# Fitting a nanobody to a charged and nonpolar site on acylphosphatase

This site on acylphosphatase from Pseudomonadota poses a mixed chemical problem. Charged side chains, which are costly to strip of water, lie among tryptophans and loops containing glycine and proline. A binder has to cover nonpolar surface while leaving those charges solvated or paired.

Target sequence: MTGVYRFRVRGRVQGVGFRQATQRRASQLGLDGWVRNLADGSVEGLAAGAPAALERLRQWLQHGPPTAWVDALDWQADAEPVEAGAGYQVRR

Starting nanobody: QVQLQESGGGLVQPGGSLRLSCAASGFTSSIKGMSWVRQAPGEGREWVSSIDYVVNIPYYDDSVKGRFTIARDNVKNTLYLLMDSLKSDDTAVYYCTTGMRDPVTGEKYDVWGQGTQVTVSS

Here is the predicted structure of the unmutated complex.
Amino acid sequence: MTGVYRFRVRGRVQGVGFRQATQRRASQLGLDGWVRNLADGSVEGLAAGAPAALERLRQWLQHGPPTAWVDALDWQADAEPVEAGAGYQVRR
Amino acid sequence: QVQLQESGGGLVQPGGSLRLSCAASGFTSSIKGMSWVRQAPGEGREWVSSIDYVVNIPYYDDSVKGRFTIARDNVKNTLYLLMDSLKSDDTAVYYCTTGMRDPVTGEKYDVWGQGTQVTVSS
């Protein structure tokens, strides 16, 4: 069973290694997808994989890496196709 | 309160190496992670590397990955950035920084060092 979720994170989340930490955590969890900075200072991404892995990423995103802090996390199911096994990428 | 002080910058030729240090003092047990951020003249601040102190996981910007290494010495409360294969694009003031939470109010704030200059001459 595979789910797909889109997320947005606001707070001190750019310039602190957030995207790279997300990539590492998502990859450890076997998730596919991507993460990028948005012009408004937030971070956006997509994650696809097993429901338990997605829940662990969601829980981690509520705090992020220690150099960041998260003020808000939006987490929503999405229909965007994600190729299984493509890996988790940092996008521009 | 935590104070940060960078050192180890200097002038180096392309291809050269430097080791930056960031000495932390004060209530350092509250530090859960540290970052290196750099700023070239006329540019915004650019994230370089971070390390998660809880699980000891390093992270790097793609432009420095494979060339730079972040490491820490818990006994000395010192963070290092080992920079190899330096390029002119690496010329900047390098800062170490951490996020903190006031133990009484819970308010979040950043602590920054004063910076150390790295110049890679062509």
């Amino acid at each position: 069973m595979t789910g797909v979720y889109r997320f947005r994170v606001r707070g001190r989340v750019q310039g602190v290694g957030f995207r790279q930490a997300t990539q590492r955590r998502a990859s450890q969890l076997g998730l596919d997808g991507w993460v990028r900075n948005l012009a408004d200072g937030s971070v956006e991404g997509l994650a696809a994989g097993a429901p338990a892995a997605l829940e662990r990423l969601r829980q981690w995103l509520q705090h992020g890496p220690p150099t960041a802090w998260v003020d808000a996390l939006d987490w929503q199911a999405d229909a965007e196709p994600v190729e299984a096994g493509a890996g988790y990428q940092v996008r521009r | 309160q935590v104070q940060l002080q960078e050192s180890g910058g200097g002038l180096v030729q392309p291809g050269g190496s430097l080791r930056l240090s960031c000495a932390a003092s004060g209530f350092t047990s509250s530090i859960k992670g540290m970052s290196w951020v750099r700023q070239a003249p006329g540019e915004g601040r650019e994230w370089v590397s971070s390390i998660d102190y809880v699980v000891n996981i390093p992270y790097y910007d793609d432009s420095v990955k494979g060339r730079f290494t972040i490491a820490r010495d818990n006994v000395k409360n010192t963070l290092y950035l080992l920079m190899d294969s330096l390029k002119s694009d690496d010329t900047a003031v390098y800062y170490c920084t951490t996020g903190m939470r006031d133990p009484v109010t819970g308010e979040k704030y950043d602590v920054w060092g004063q910076g150390t200059q790295v110049t890679v001459s062509s």

Every structure and effect on binding described here is computed, not measured. Numbering is sequential along each chain, and residues belong to the binder unless assigned to the target.

Initially, framework Trp47 lies against the target's Gly15–Gly17 loop, while Ile57 and Tyr59 in CDR2 meet the adjoining helix. In CDR3, Lys108 and Asp110 form salt bridges with target Asp71 and Arg12, respectively. Each variant is made from, and compared with, the incumbent, the best design so far.

## Gly52 and Ser59

With glycine in place of Asp52 and serine in place of Tyr59, the predicted grip is looser. Glycine only grazes target Pro66, where aspartate packs, and serine loses the ring's contacts with target Gln20, Ala21 and Arg24. Either CDR2 truncation could be responsible.

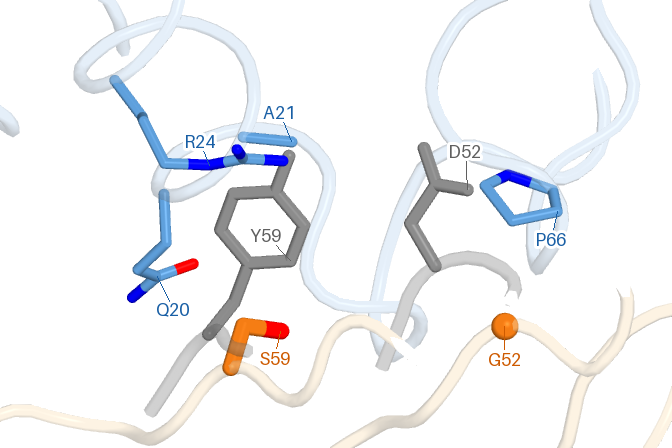
Serine in place of Tyr59 and glycine in place of Asp52 near target Gln20, Ala21, Arg24 and Pro66, with old side chains gray, new ones orange and target residues blue. Only one of the repeated predictions is pictured each time, with dashes for its possible hydrogen bonds; the text goes by what most predictions agree on, which may be fewer bonds.

## Thr101

Calculations indicate that threonine in place of Arg101 is roughly neutral toward complex formation. Neither CDR3 residue steadily touches the target, and although Asp110 loses its packing against target Arg12, the cost seems negligible. Arg101 stays.

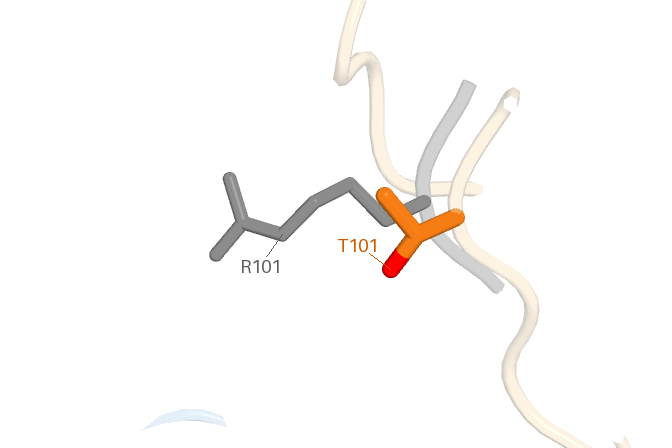
Threonine in place of Arg101, with no target residue close enough to draw.

## Asn52 and Phe109

Asparagine in place of Asp52, with phenylalanine in place of Tyr109, makes the nanobody a worse predicted binder. Residue 52 still rests on target Pro66, and either CDR3 ring just brushes target Trp69. A charge and a hydroxyl disappear, but the contacts do not explain the loss.

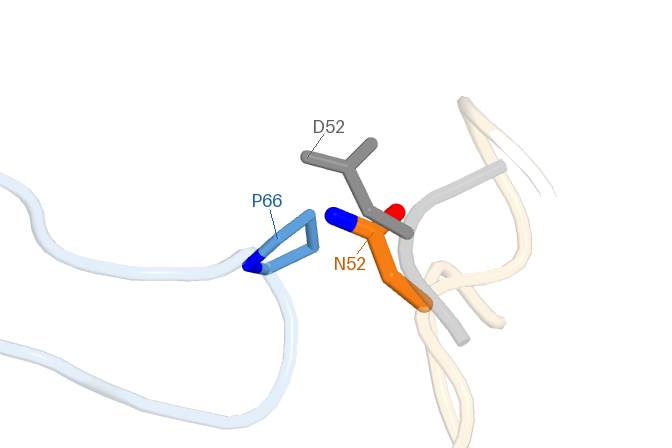
Asparagine in place of Asp52 beside target Pro66.

## Leu59

The variant with leucine in place of Tyr59 is expected to bind worse. It cannot be placed reliably, so its contacts are unknown. Hydrophobicity alone apparently cannot replace tyrosine's broad ring against target Gln20, Ala21 and Arg24.

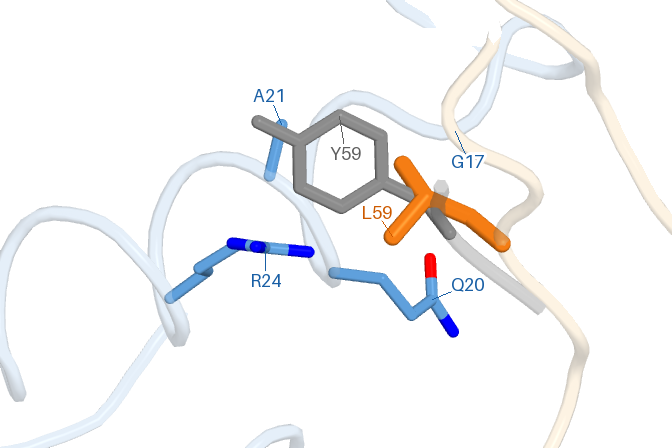
Leucine in place of Tyr59 near target Gly17, Gln20, Ala21 and Arg24.

## Leu52 and Asn108

With leucine in place of Asp52 and asparagine in place of Lys108, the modelled grip is far looser, and the pose uncertain. Lysine lies on target Trp69 and pairs with target Asp71, a double role that short, neutral asparagine is unlikely to fill. Disturbed packing at target Pro66 may also contribute.

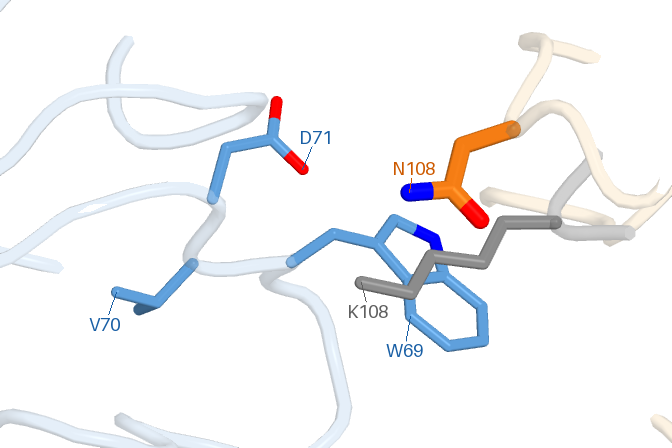
Asparagine in place of Lys108 near target Trp69, Val70 and Asp71.

## Tyr35 and Asn59

Calculations indicate that tyrosine in place of Ser35, with asparagine in place of Tyr59, strongly disfavors complex formation. No dependable pose emerges. A ring may crowd the spot where CDR1's Ser35 skims target Val16 and Thr67, while position 59 gives up its ring against the helix.

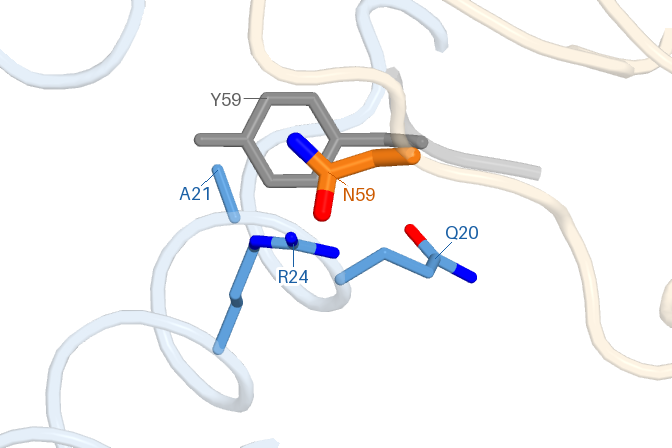
Asparagine in place of Tyr59 near target Gln20, Ala21 and Arg24.

## Leu57 and Arg108

With leucine in place of Ile57 and arginine in place of Lys108, the nanobody is predicted to bind far better, and this variant becomes the incumbent. Isoleucine meets only target Arg24, whereas leucine, branching farther from the backbone, also reaches target Arg25 and Gln28. Arginine keeps lysine's contacts and adds a hydrogen bond to the backbone of target Val70.

The pose shifts too. Asp52 trades target Pro66 for a hydrogen bond to target Trp60, and Val55 gains packing on target Arg25 and a backbone hydrogen bond to target Gln28. Trp47 leaves target Gly15, and Ser50 loses its bond to the backbone of target Val16. Neither mutation can be credited alone.

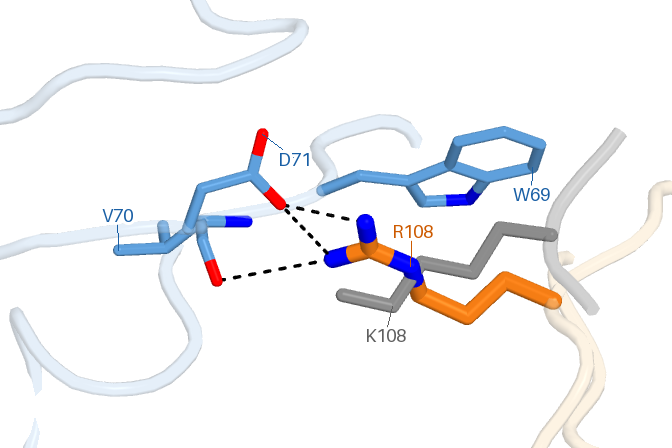
Arginine in place of Lys108 near target Trp69, Val70 and Asp71.

## Val33 and Ser55

The variant with valine in place of Gly33 and serine in place of Val55 is expected to bind far worse, with no trustworthy pose. Valine may not fit where CDR1 grazes target Pro66, and serine offers less nonpolar surface to target Arg25.

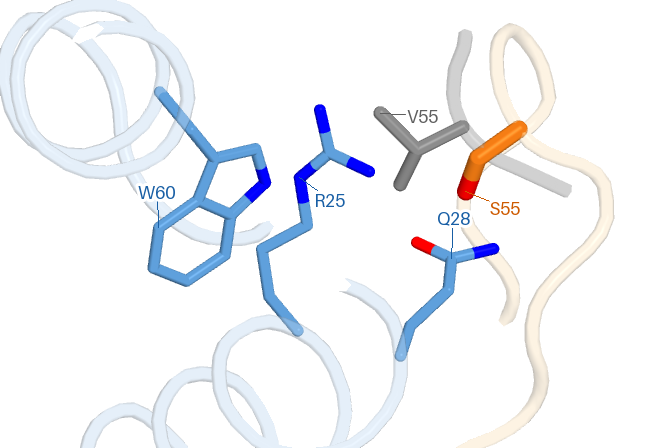
Serine in place of Val55, laid onto the incumbent's pose, near target Arg25, Gln28 and Trp60.

## Gly50

With glycine in place of Ser50, the predicted grip is tighter, and the mutation is kept. This CDR2 serine now rests on target Pro66, whereas glycine makes no steady contact. The contacts do not explain the gain, though the extra room might help neighbors settle.

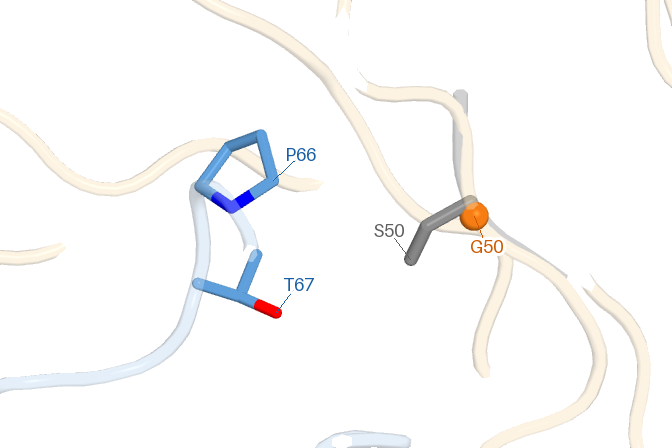
Glycine in place of Ser50 near target Pro66 and Thr67.

## Asp56 and Lys99

Calculations indicate that aspartate in place of Asn56, with lysine in place of Gly99, disfavors complex formation. Gly99 in CDR3 only skims target Pro66 and Thr67. Lysine packs against target Pro66 and Trp69 and hydrogen bonds to the target backbone at His63, Pro65 and Ala68, while Asp56 newly brushes target Gln28. Burying charge may cost more than these contacts repay.

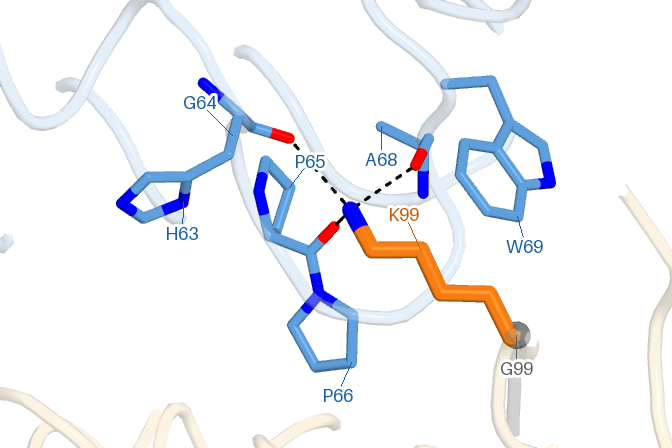
Lysine in place of Gly99 near target His63, Pro65, Pro66, Ala68 and Trp69.

## Ser108

Serine in place of Arg108 makes predicted binding far worse and leaves the pose unresolved. Serine has neither the length to lie along target Trp69 nor the charge to pair with target Asp71, which suggests that arginine serves as an anchor.

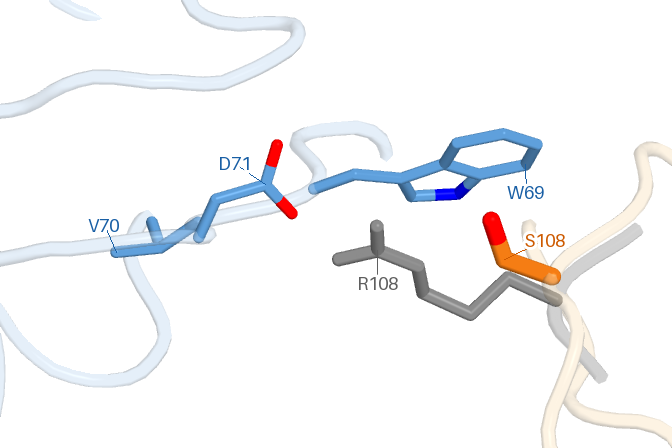
Serine in place of Arg108, laid onto the incumbent's pose, near target Trp69, Val70 and Asp71.

## Ile57 and Lys108

The variant with isoleucine in place of Leu57 and lysine in place of Arg108 is expected to bind far worse. Lysine retains target Trp69 and Asp71, but isoleucine reaches only target Arg24. The pose shifts, restoring some starting contacts while Asp52 and Val55 lose their hold on the target helices. This reversal supports the pair's value without separating its members.

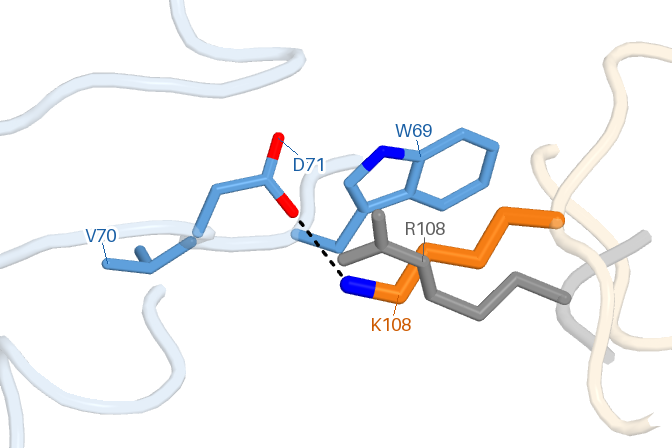
Lysine in place of Arg108 near target Trp69, Val70 and Asp71.

## Gly57 and His59

With glycine in place of Leu57 and histidine in place of Tyr59, the modelled grip is far looser. Glycine scarcely reaches target Arg24, and histidine keeps target Gln20 and Ala21 but loses target Gly17 and Pro65. Asp52 and Val55 also lose their hydrogen bonds. New helix contacts from Asn56 apparently cannot compensate.

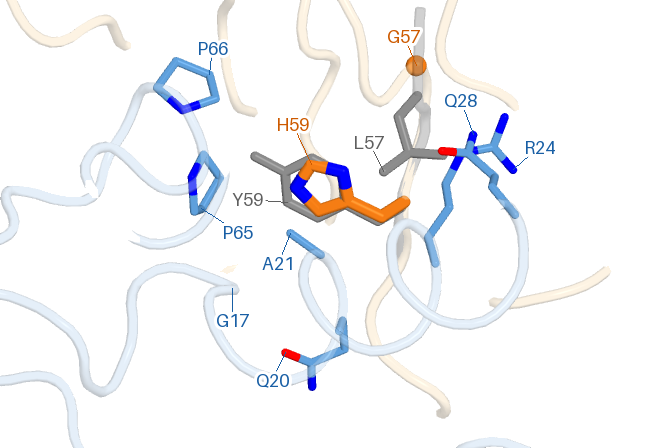
Histidine in place of Tyr59 and glycine in place of Leu57 near target Gln20, Ala21, Arg24, Gln28 and Pro65.

## Pro51 and Ala108

Calculations indicate that proline in place of Ile51, with alanine in place of Arg108, strongly disfavors complex formation. The pose is unreliable, but alanine cannot supply the salt bridge to target Asp71. Ile51 hardly meets target Pro66, so any harm from proline may come through distorting CDR2.

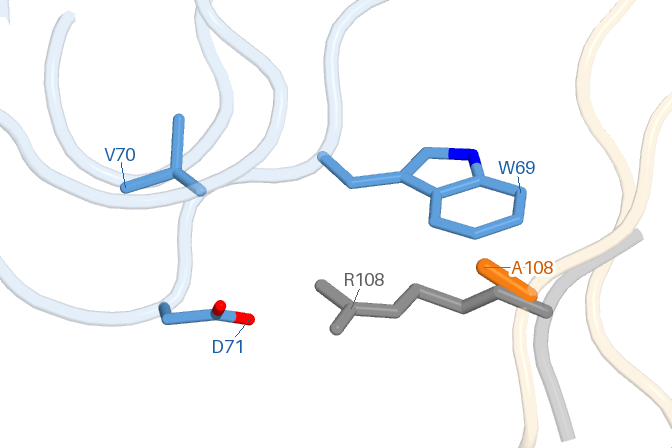
Alanine in place of Arg108, laid onto the incumbent's pose, near target Trp69, Val70 and Asp71.

## Glu57 and Gln98

Glutamate in place of Leu57, with glutamine in place of Thr98, makes predicted binding far worse. Glutamate forms a salt bridge with target Arg24 and a hydrogen bond to target Gln28, but leucine's packing goes, along with the helix contacts of Asp52 and Val55. Polar pairing seems a poor exchange, although CDR3 position 98, without steady contact in either form, could act indirectly.

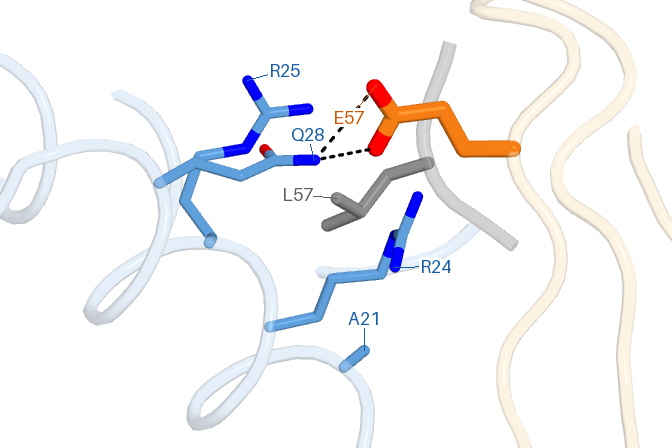
Glutamate in place of Leu57 near target Ala21, Arg24, Arg25 and Gln28.

## Val52 and Leu59

The variant with valine in place of Asp52 and leucine in place of Tyr59 is expected to bind far worse. Valine's side chain cannot hydrogen bond to target Trp60 and rests on target Pro66 instead, while leucine misses target Gly17 and Pro65. The pose shifts, taking Val55 and Leu57 off target Arg25.

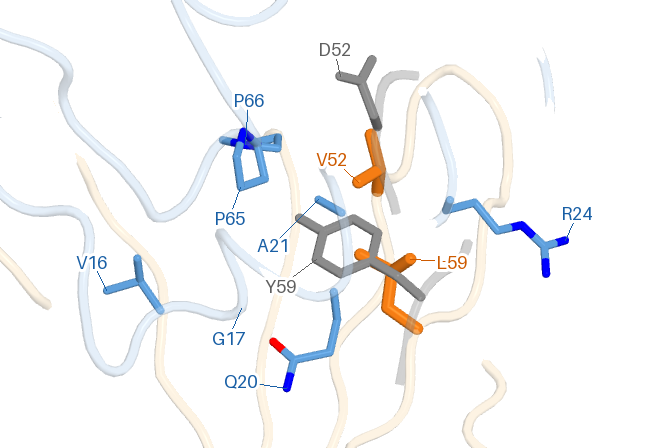
Leucine in place of Tyr59 and valine in place of Asp52 near target Gly17, Gln20, Ala21, Pro65 and Pro66.

## Trp57 and Ile110

With tryptophan in place of Leu57 and isoleucine in place of Asp110, the predicted grip is far looser. Despite its size, tryptophan contacts only target Arg24. Isoleucine lies against target Arg12 and Trp69 but forfeits the salt bridge. The pose again moves, and Asp52 and Val55 lose their helix contacts.

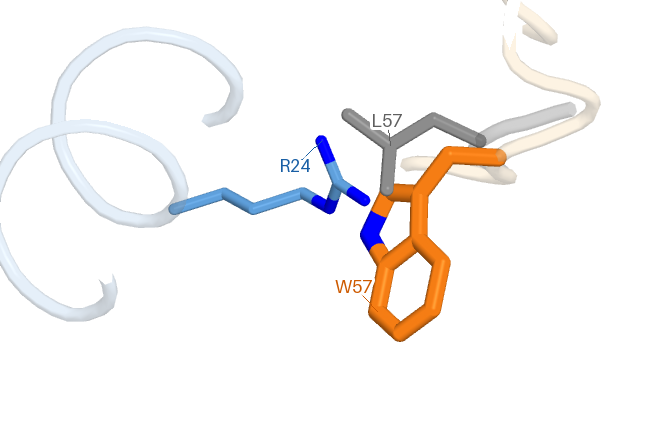
Tryptophan in place of Leu57 beside target Arg24, with the incumbent laid onto the new pose.

## Thr58 and Ala99

Calculations indicate that threonine in place of Pro58, with alanine in place of Gly99, favors complex formation, and both are kept. Position 58 in CDR2 retains its backbone hydrogen bond to target Arg24. Alanine turns glycine's glancing contact into packing against target Thr67 and Trp69. Its methyl plausibly fills a small gap without lysine's charge, though threonine may contribute.

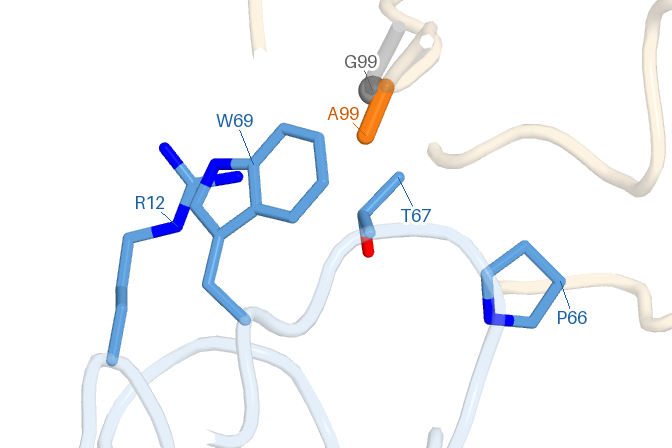
Alanine in place of Gly99 near target Arg12, Pro66, Thr67 and Trp69.

## Gly50, Leu57, Thr58, Ala99 and Arg108 together

The best design carries these five mutations. It has a confidently modelled interface and is predicted to bind far better than the starting nanobody.

Final sequence: QVQLQESGGGLVQPGGSLRLSCAASGFTSSIKGMSWVRQAPGEGREWVSGIDYVVNLTYYDDSVKGRFTIARDNVKNTLYLLMDSLKSDDTAVYYCTTAMRDPVTGERYDVWGQGTQVTVSS

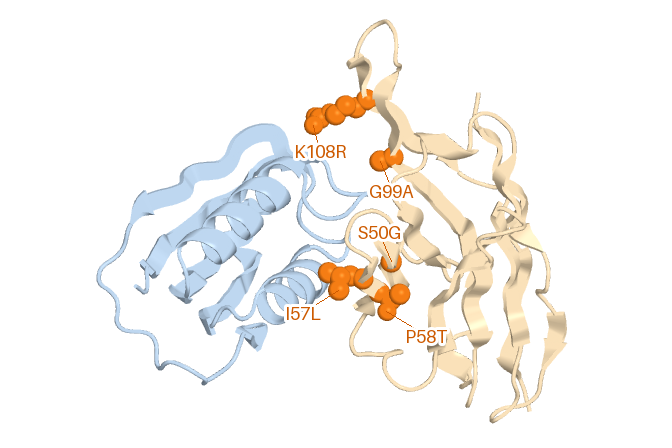
The final complex, with the target pale blue, the binder pale orange and side chains that differ from the start as orange spheres.

## What this target wants

Along the target helices, the predictions favor shape-matched packing from CDR2. Leu57 spans target Arg24, Arg25 and Gln28, with Val55 alongside, while Tyr59 covers target Gln20, Ala21 and the nearby loop's Pro65. Asp52 supplies a hydrogen bond acceptor for target Trp60. The helical arginines seem most useful as packing surfaces.

On the target strands, the predictions favor complementary charges: long, positive Arg108 across target Trp69 and Asp71, and acidic Asp110 opposite target Arg12. Near the target's Pro66–Thr67 loop they favor small residues, Gly50 and Ala99, while Trp47 covers target Val16 and Gly17.

Single mutations argue against serine at 108 and leucine at 59. Paired mutations, less decisively, argue against replacing Asp52 or Asp110, putting lysine at 99, or giving position 57 a tiny, bulky, acidic or β-branched residue. Throughout, the predictions favor preserving the CDR2 contacts as a group over adding isolated new ones.